# Mutating an antibody Fv against phosphoribosyl-AMP cyclohydrolase

Target, phosphoribosyl-AMP cyclohydrolase (Terrabacteria group): MTEILCPEDLRYGADGLLPAVVQEYDTREVLMLAWVDAEAVRRTLDTRKATYWSRSRGEYWVKGETSGHAQQVVRVSHDCDGDTVLYEVRQTGPACHTNTPSCFSDRRMDDHSAQ

Starting Fv, numbered sequentially along each chain: VH: EVQLVESGGGLVQPGGSLRLSCAASGFELSKFFVNWVRQAPGKGLEWVGEILAERQGSTTHYAESVKGRFTISRDDSKNSLYLQMNSLKTEDTAVYYCARRGPIFDPETGTYIYIYPWGQGTTVTVSS VL: DIVMTQTPLSLSVTPGQPASISCKSSQSLLDDEDIILLNWVLQKPGQSPQRLIYEASGRVSGVPDRFSGSGSGTDFTLKISRVEAEDVGVYYCMQDKEGWTFGQGTKLEIK

All structures and binding changes here are computed predictions, not measurements.

## Heavy-chain R55P, G102H and P103V

Against the target, this mutant is predicted to perform far worse than its parent, the starting Fv. In the parent, heavy-chain R55 in CDR-H2 forms a salt bridge with target D37, hydrogen-bonds to the D15 backbone and lies against L17 and W53. In CDR-H3, the G102 backbone hydrogen-bonds to target E59, while P103 only grazes the surface.

The mutant cannot be placed reliably, so its contacts are unknown. Proline lacks arginine's charge and reach, a plausible cost, though the other mutations may contribute.

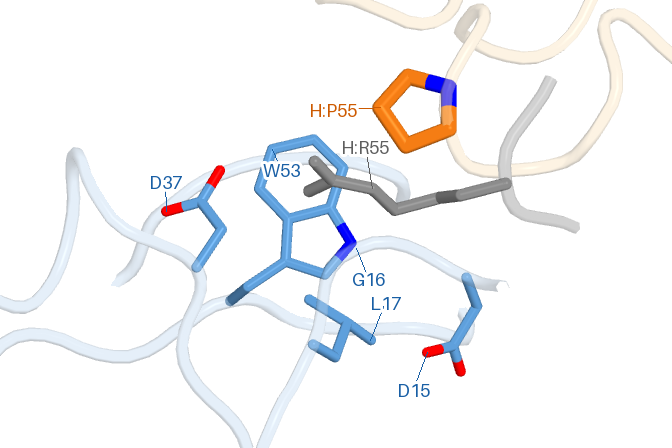
Heavy-chain R55P, with the old side chain gray, the new one orange, and target D15, L17, D37 and W53 blue. The close-ups each come from a single predicted structure, whose polar contacts are dashed; the discussion ignores those that don't recur across predictions.

## Heavy-chain F32L and Y114F, light-chain L30Y

Introducing these mutations sharply decreases predicted affinity. In the parent, heavy-chain F32 brushes target G58 and Y60, heavy-chain Y114 hydrogen-bonds to target E65, and light-chain L30 rests on target H97. Phenylalanine lacks the hydroxyl for that hydrogen bond, but without a dependable mutant structure, the cause stays open.

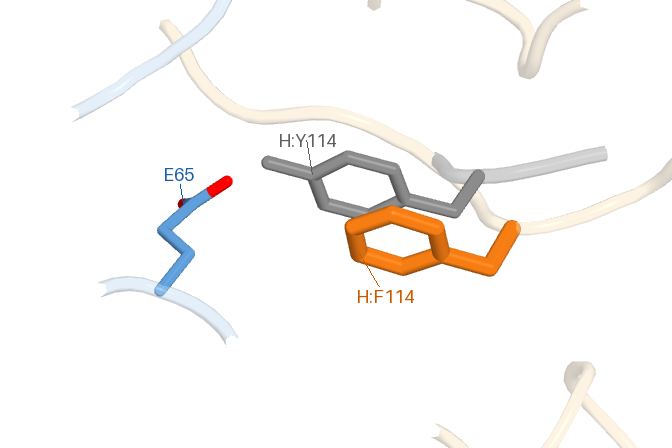
Heavy-chain Y114F beside target E65.

## Heavy-chain G102A, light-chain E33D

Given these mutations, the binder will likely bind about as well as before, and the parent stays. Heavy-chain A102 packs against target E59 in place of glycine's backbone hydrogen bond. In CDR-L1, the shorter D33 loses contact with target S54 but keeps the R57 salt bridge and W61 packing. This suggests that side-chain length can vary here when the charge is preserved.

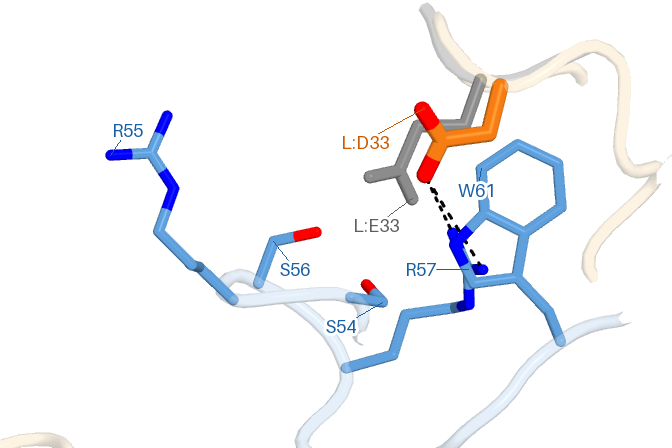
Light-chain E33D near target S54, R57 and W61.

## Light-chain E33Q, D34Q and Y54H

In this mutant, the binder's predicted hold is far weaker, and no convincing bound arrangement emerges. The glutamines remove the charges that pair light-chain E33 with target R57 and light-chain D34 with target K63. Histidine replaces a framework tyrosine that sits against target T66. Lost charge pairing is a reasonable explanation, although no mutation is tested alone.

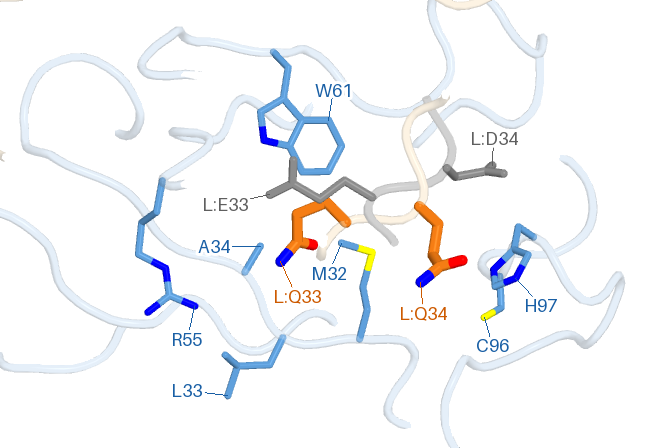
Light-chain E33Q and D34Q with target residues including R55, W61 and H97.

## Heavy-chain K31M, light-chain D31S and D32H

Put simply, these mutations are predicted to make the binder stick far less tightly. In the parent, K31 in CDR-H1 pairs with target D37 and hydrogen-bonds to Y60. Light-chain D31 pairs with target R57, and the light-chain D32 backbone hydrogen-bonds to target H97. The new contacts are uncertain, but neither methionine nor serine can form a salt bridge, which may explain the drop.

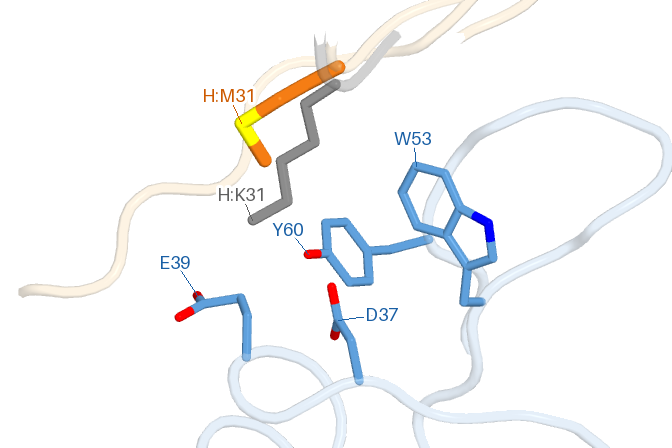
Heavy-chain K31M near target D37, E39, W53 and Y60.

## Heavy-chain E108S and Y112W

The binder with these CDR-H3 mutations should bind more avidly than the parent, and it becomes the new parent. Where heavy-chain Y112 rests only on target V62, the larger tryptophan also reaches R43, T51 and Y60, spanning helix and strand surfaces. Heavy-chain F32 gains packing against target W53, and heavy-chain P103 against target Y60.

Position 108 makes no lasting contact before or after. The broad indole ring is therefore the likelier contributor, though removing the glutamate's charge could also matter.

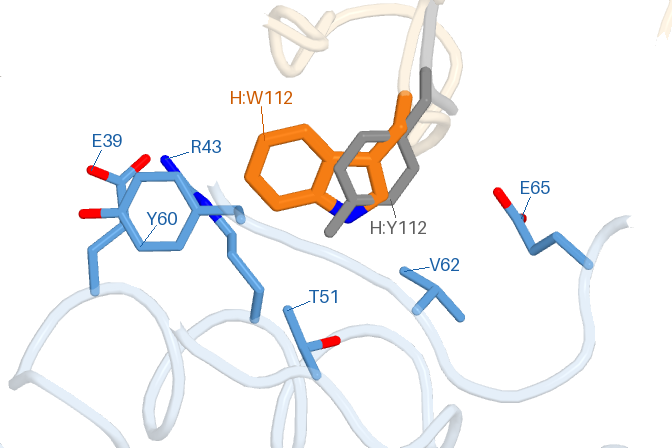
Heavy-chain Y112W among target R43, T51, Y60 and V62.

## Heavy-chain F33W and P107E, light-chain I35N

Against the target, this mutant is predicted to perform on par with the parent, so it is not kept. Heavy-chain W33 covers target S56, R57 and G58, just as phenylalanine does. In CDR-H3, E107 forms a salt bridge with target R43 where proline has no stable contact, and light-chain N35 sits more closely against target R57 than isoleucine does. Meanwhile, heavy-chain F32 loses its packing against target W53 and Y60, perhaps offsetting the gains.

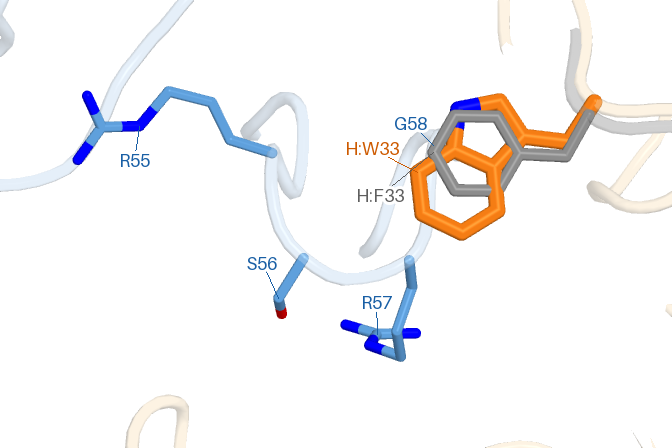
Heavy-chain F33W beside target R55, S56, R57 and G58.

## Heavy-chain K31V, R55V and G102N

Introducing these mutations greatly lowers computed affinity and leaves no trustworthy model of the complex. In the parent, heavy-chain K31 pairs with target D37 and E39, and heavy-chain R55 also pairs with D37. Short, neutral valines cannot serve this acidic patch, a reading consistent with the earlier K31M and R55P mutants. Adding bulk at heavy-chain G102, which skims target E59, may also hurt.

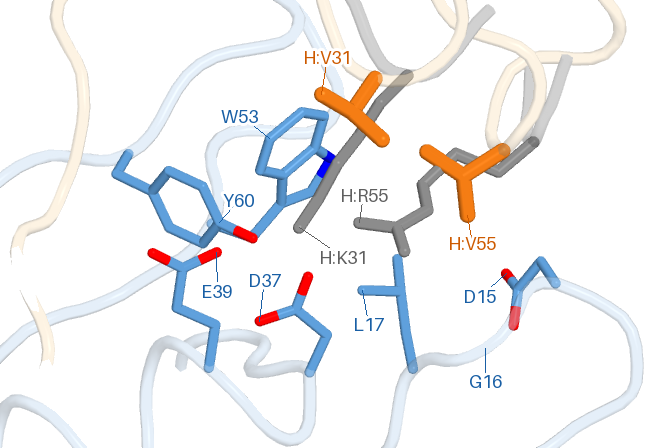
Heavy-chain R55V and K31V, overlaid on the parent's pose, near target D15, D37, E39, W53 and Y60.

## Heavy-chain F33W, P107E and Y114H

Given these mutations, the binder will likely bind the target better, and all three are carried forward. Heavy-chain W33 again covers the target's S56 to G58 stretch, and heavy-chain E107 again pairs with target R43. Heavy-chain H114 keeps tyrosine's hydrogen bond to target E65 but gives up the packing.

Elsewhere, heavy-chain Y116 and light-chain E33 gain hydrogen bonds to target E59 and S56, respectively, and light-chain I35 settles against target R57. Heavy-chain P103 loses its packing with target Y60, and light-chain D34 its bridge to target K63. Compared with the earlier F33W and P107E mutant, the advantage could come from adding H114, keeping light-chain I35, or both.

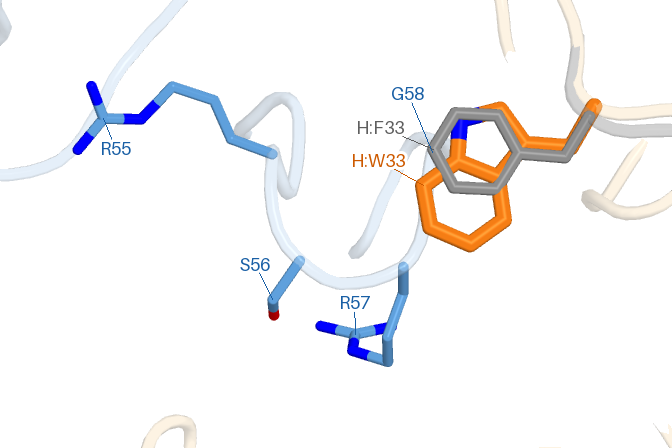
Heavy-chain F33W with target R55, S56, R57 and G58.

## Heavy-chain W33Y, R55Y and R101Y

In this mutant, the modelled hold on the target is much weaker, and the binding geometry is unresolved. Tyrosine shrinks the ring at heavy-chain 33 and removes the charges linking heavy-chain R55 to target D37 and heavy-chain R101 to target E59. In the parent, R101 also hydrogen-bonds to the target R57 backbone. Aromatic bulk seems a poor substitute for arginine opposite these acids.

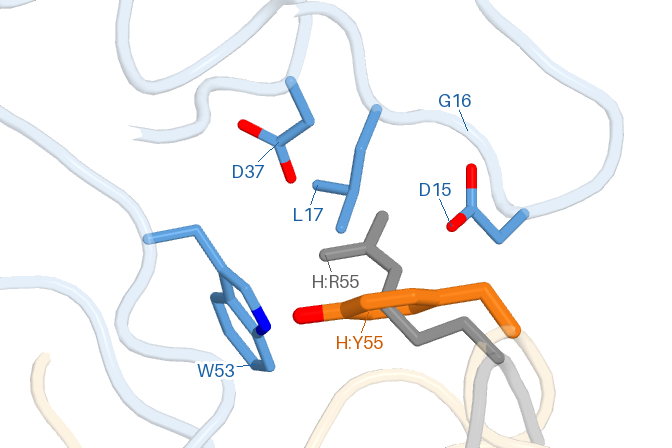
Heavy-chain R55Y, overlaid on the parent's pose, near target D15, L17, D37 and W53.

## Heavy-chain W112Y, light-chain I35H

Put simply, this pair is expected to make the binder stick far less tightly. Heavy-chain Y112 touches target R43 and V62 and hydrogen-bonds to R43, but no longer covers T51 and Y60. Light-chain H35 adds a hydrogen bond to target R57 and packing against W61.

However, heavy-chain K31 loses its salt bridges to target D37 and E39 and its hydrogen bond to Y60. Together with the earlier Y112W mutant, this suggests that tryptophan helps organize the region around target Y60, although I35H may share responsibility.

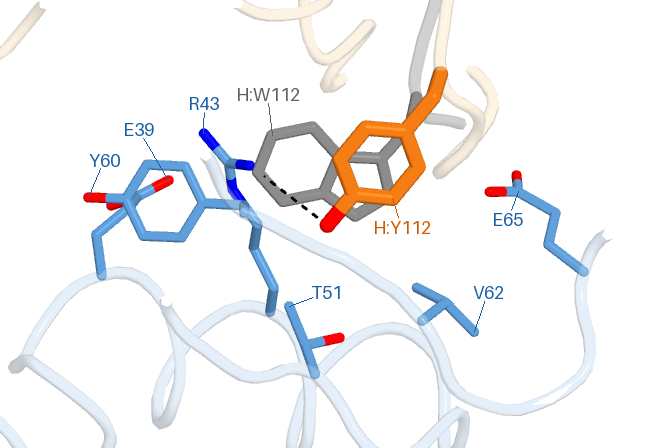
Heavy-chain W112Y among target E39, R43, T51, Y60 and V62.

## Heavy-chain A53S, light-chain I35N

With these mutations, the binder should bind far less avidly than the parent, and its placement is uncertain. In the parent, A53 in CDR-H2 has no persistent target contact, while light-chain I35 leans on target R57. The contacts do not explain the drop. Since I35N appears earlier in a neutral mutant, an indirect effect of A53S on its loop is possible.

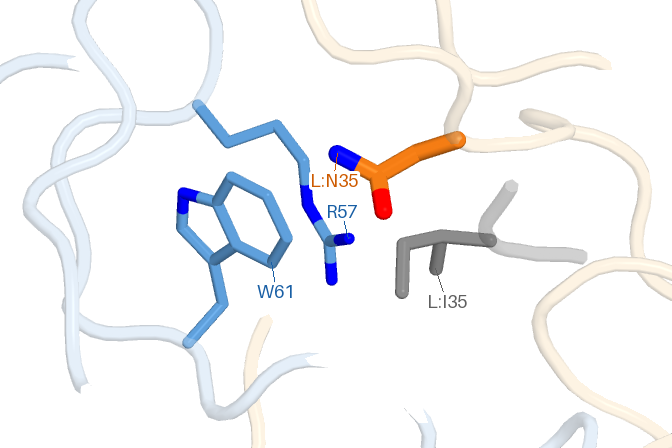
Light-chain I35N near target R57 and W61.

## Heavy-chain Q56A and I113N, light-chain D34G

Against the target, this mutant is predicted to outperform the parent, and it takes the parent's place. Heavy-chain A56 gives up glutamine's hydrogen bond to the target R55 backbone, and heavy-chain 113 has no stable contact either way. Light-chain G34 loses aspartate's hydrogen bond to target H69 and most of its contact with H97.

Heavy-chain Y116 also loses its bond to target E59, light-chain E33 leaves target W61, and light-chain E55 approaches the like-charged target E59. These changes do not account for the gain, which might instead reflect relieved loop strain.

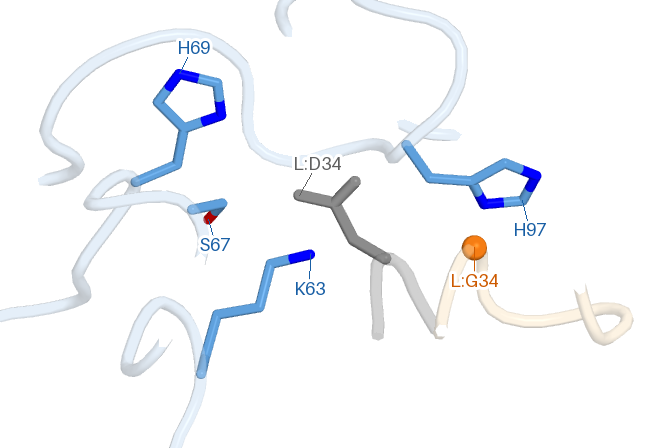
Light-chain D34G near target K63, S67, H69 and H97.

## Heavy-chain G110L and T111K, light-chain I35N

Introducing these mutations leaves predicted affinity essentially unchanged, so the parent stays. In CDR-H3, L110 grazes target D46 and T47, adding little over glycine, while K111 loses threonine's faint contact with target K49. Light-chain N35 rests on target R57 as isoleucine does. Light-chain E33 trades its bond to target S56 for packing against S54, and light-chain E55 gains a salt bridge to target R57, with no evident net benefit.

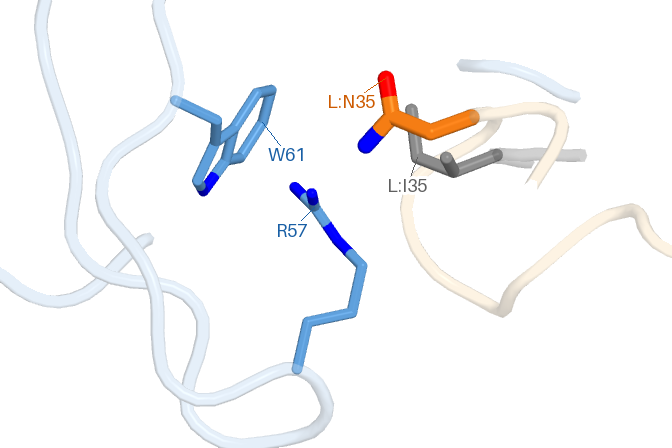
Light-chain I35N beside target R57 and W61.

## The final design and what the target wants

The best design carries heavy-chain F33W, Q56A, P107E, E108S, Y112W, I113N and Y114H, plus light-chain D34G. It is predicted to bind far better than the starting Fv, with moderate confidence in the modelled interface.

Final Fv: VH: EVQLVESGGGLVQPGGSLRLSCAASGFELSKFWVNWVRQAPGKGLEWVGEILAERAGSTTHYAESVKGRFTISRDDSKNSLYLQMNSLKTEDTAVYYCARRGPIFDESTGTWNHIYPWGQGTTVTVSS VL: DIVMTQTPLSLSVTPGQPASISCKSSQSLLDDEGIILLNWVLQKPGQSPQRLIYEASGRVSGVPDRFSGSGSGTDFTLKISRVEAEDVGVYYCMQDKEGWTFGQGTKLEIK

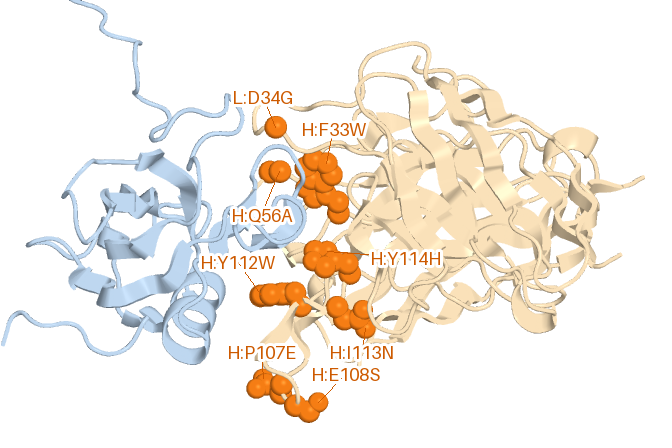
The final complex, with the target pale blue, the binder pale orange and the mutated side chains as orange spheres.

The predictions favor complementary charges. Long, basic heavy-chain K31 and R55 meet the acidic patch around target D37, heavy-chain R101 meets target E59, and heavy-chain E107 meets target R43. Acids at light-chain 31 and 33 face target R57, with either glutamate or aspartate apparently acceptable at 33.

They also favor aromatic coverage from the heavy chain: tryptophan at 112 across target R43, T51, Y60 and V62, with F32 against target W53 and Y60, F105 against target R43 and T47, and a ring at 33 over target S56 to G58. Heavy-chain 114 appears to suit a hydrogen-bonding partner for target E65.

The main thing to avoid appears to be neutralizing heavy-chain 31, 55 or 101, or light-chain 31 or 33. Every mutant that does so is predicted to bind far worse, although each carries other mutations too. Extra contacts alone do not ensure a predicted gain, particularly when existing ones around target D37 and Y60 are lost.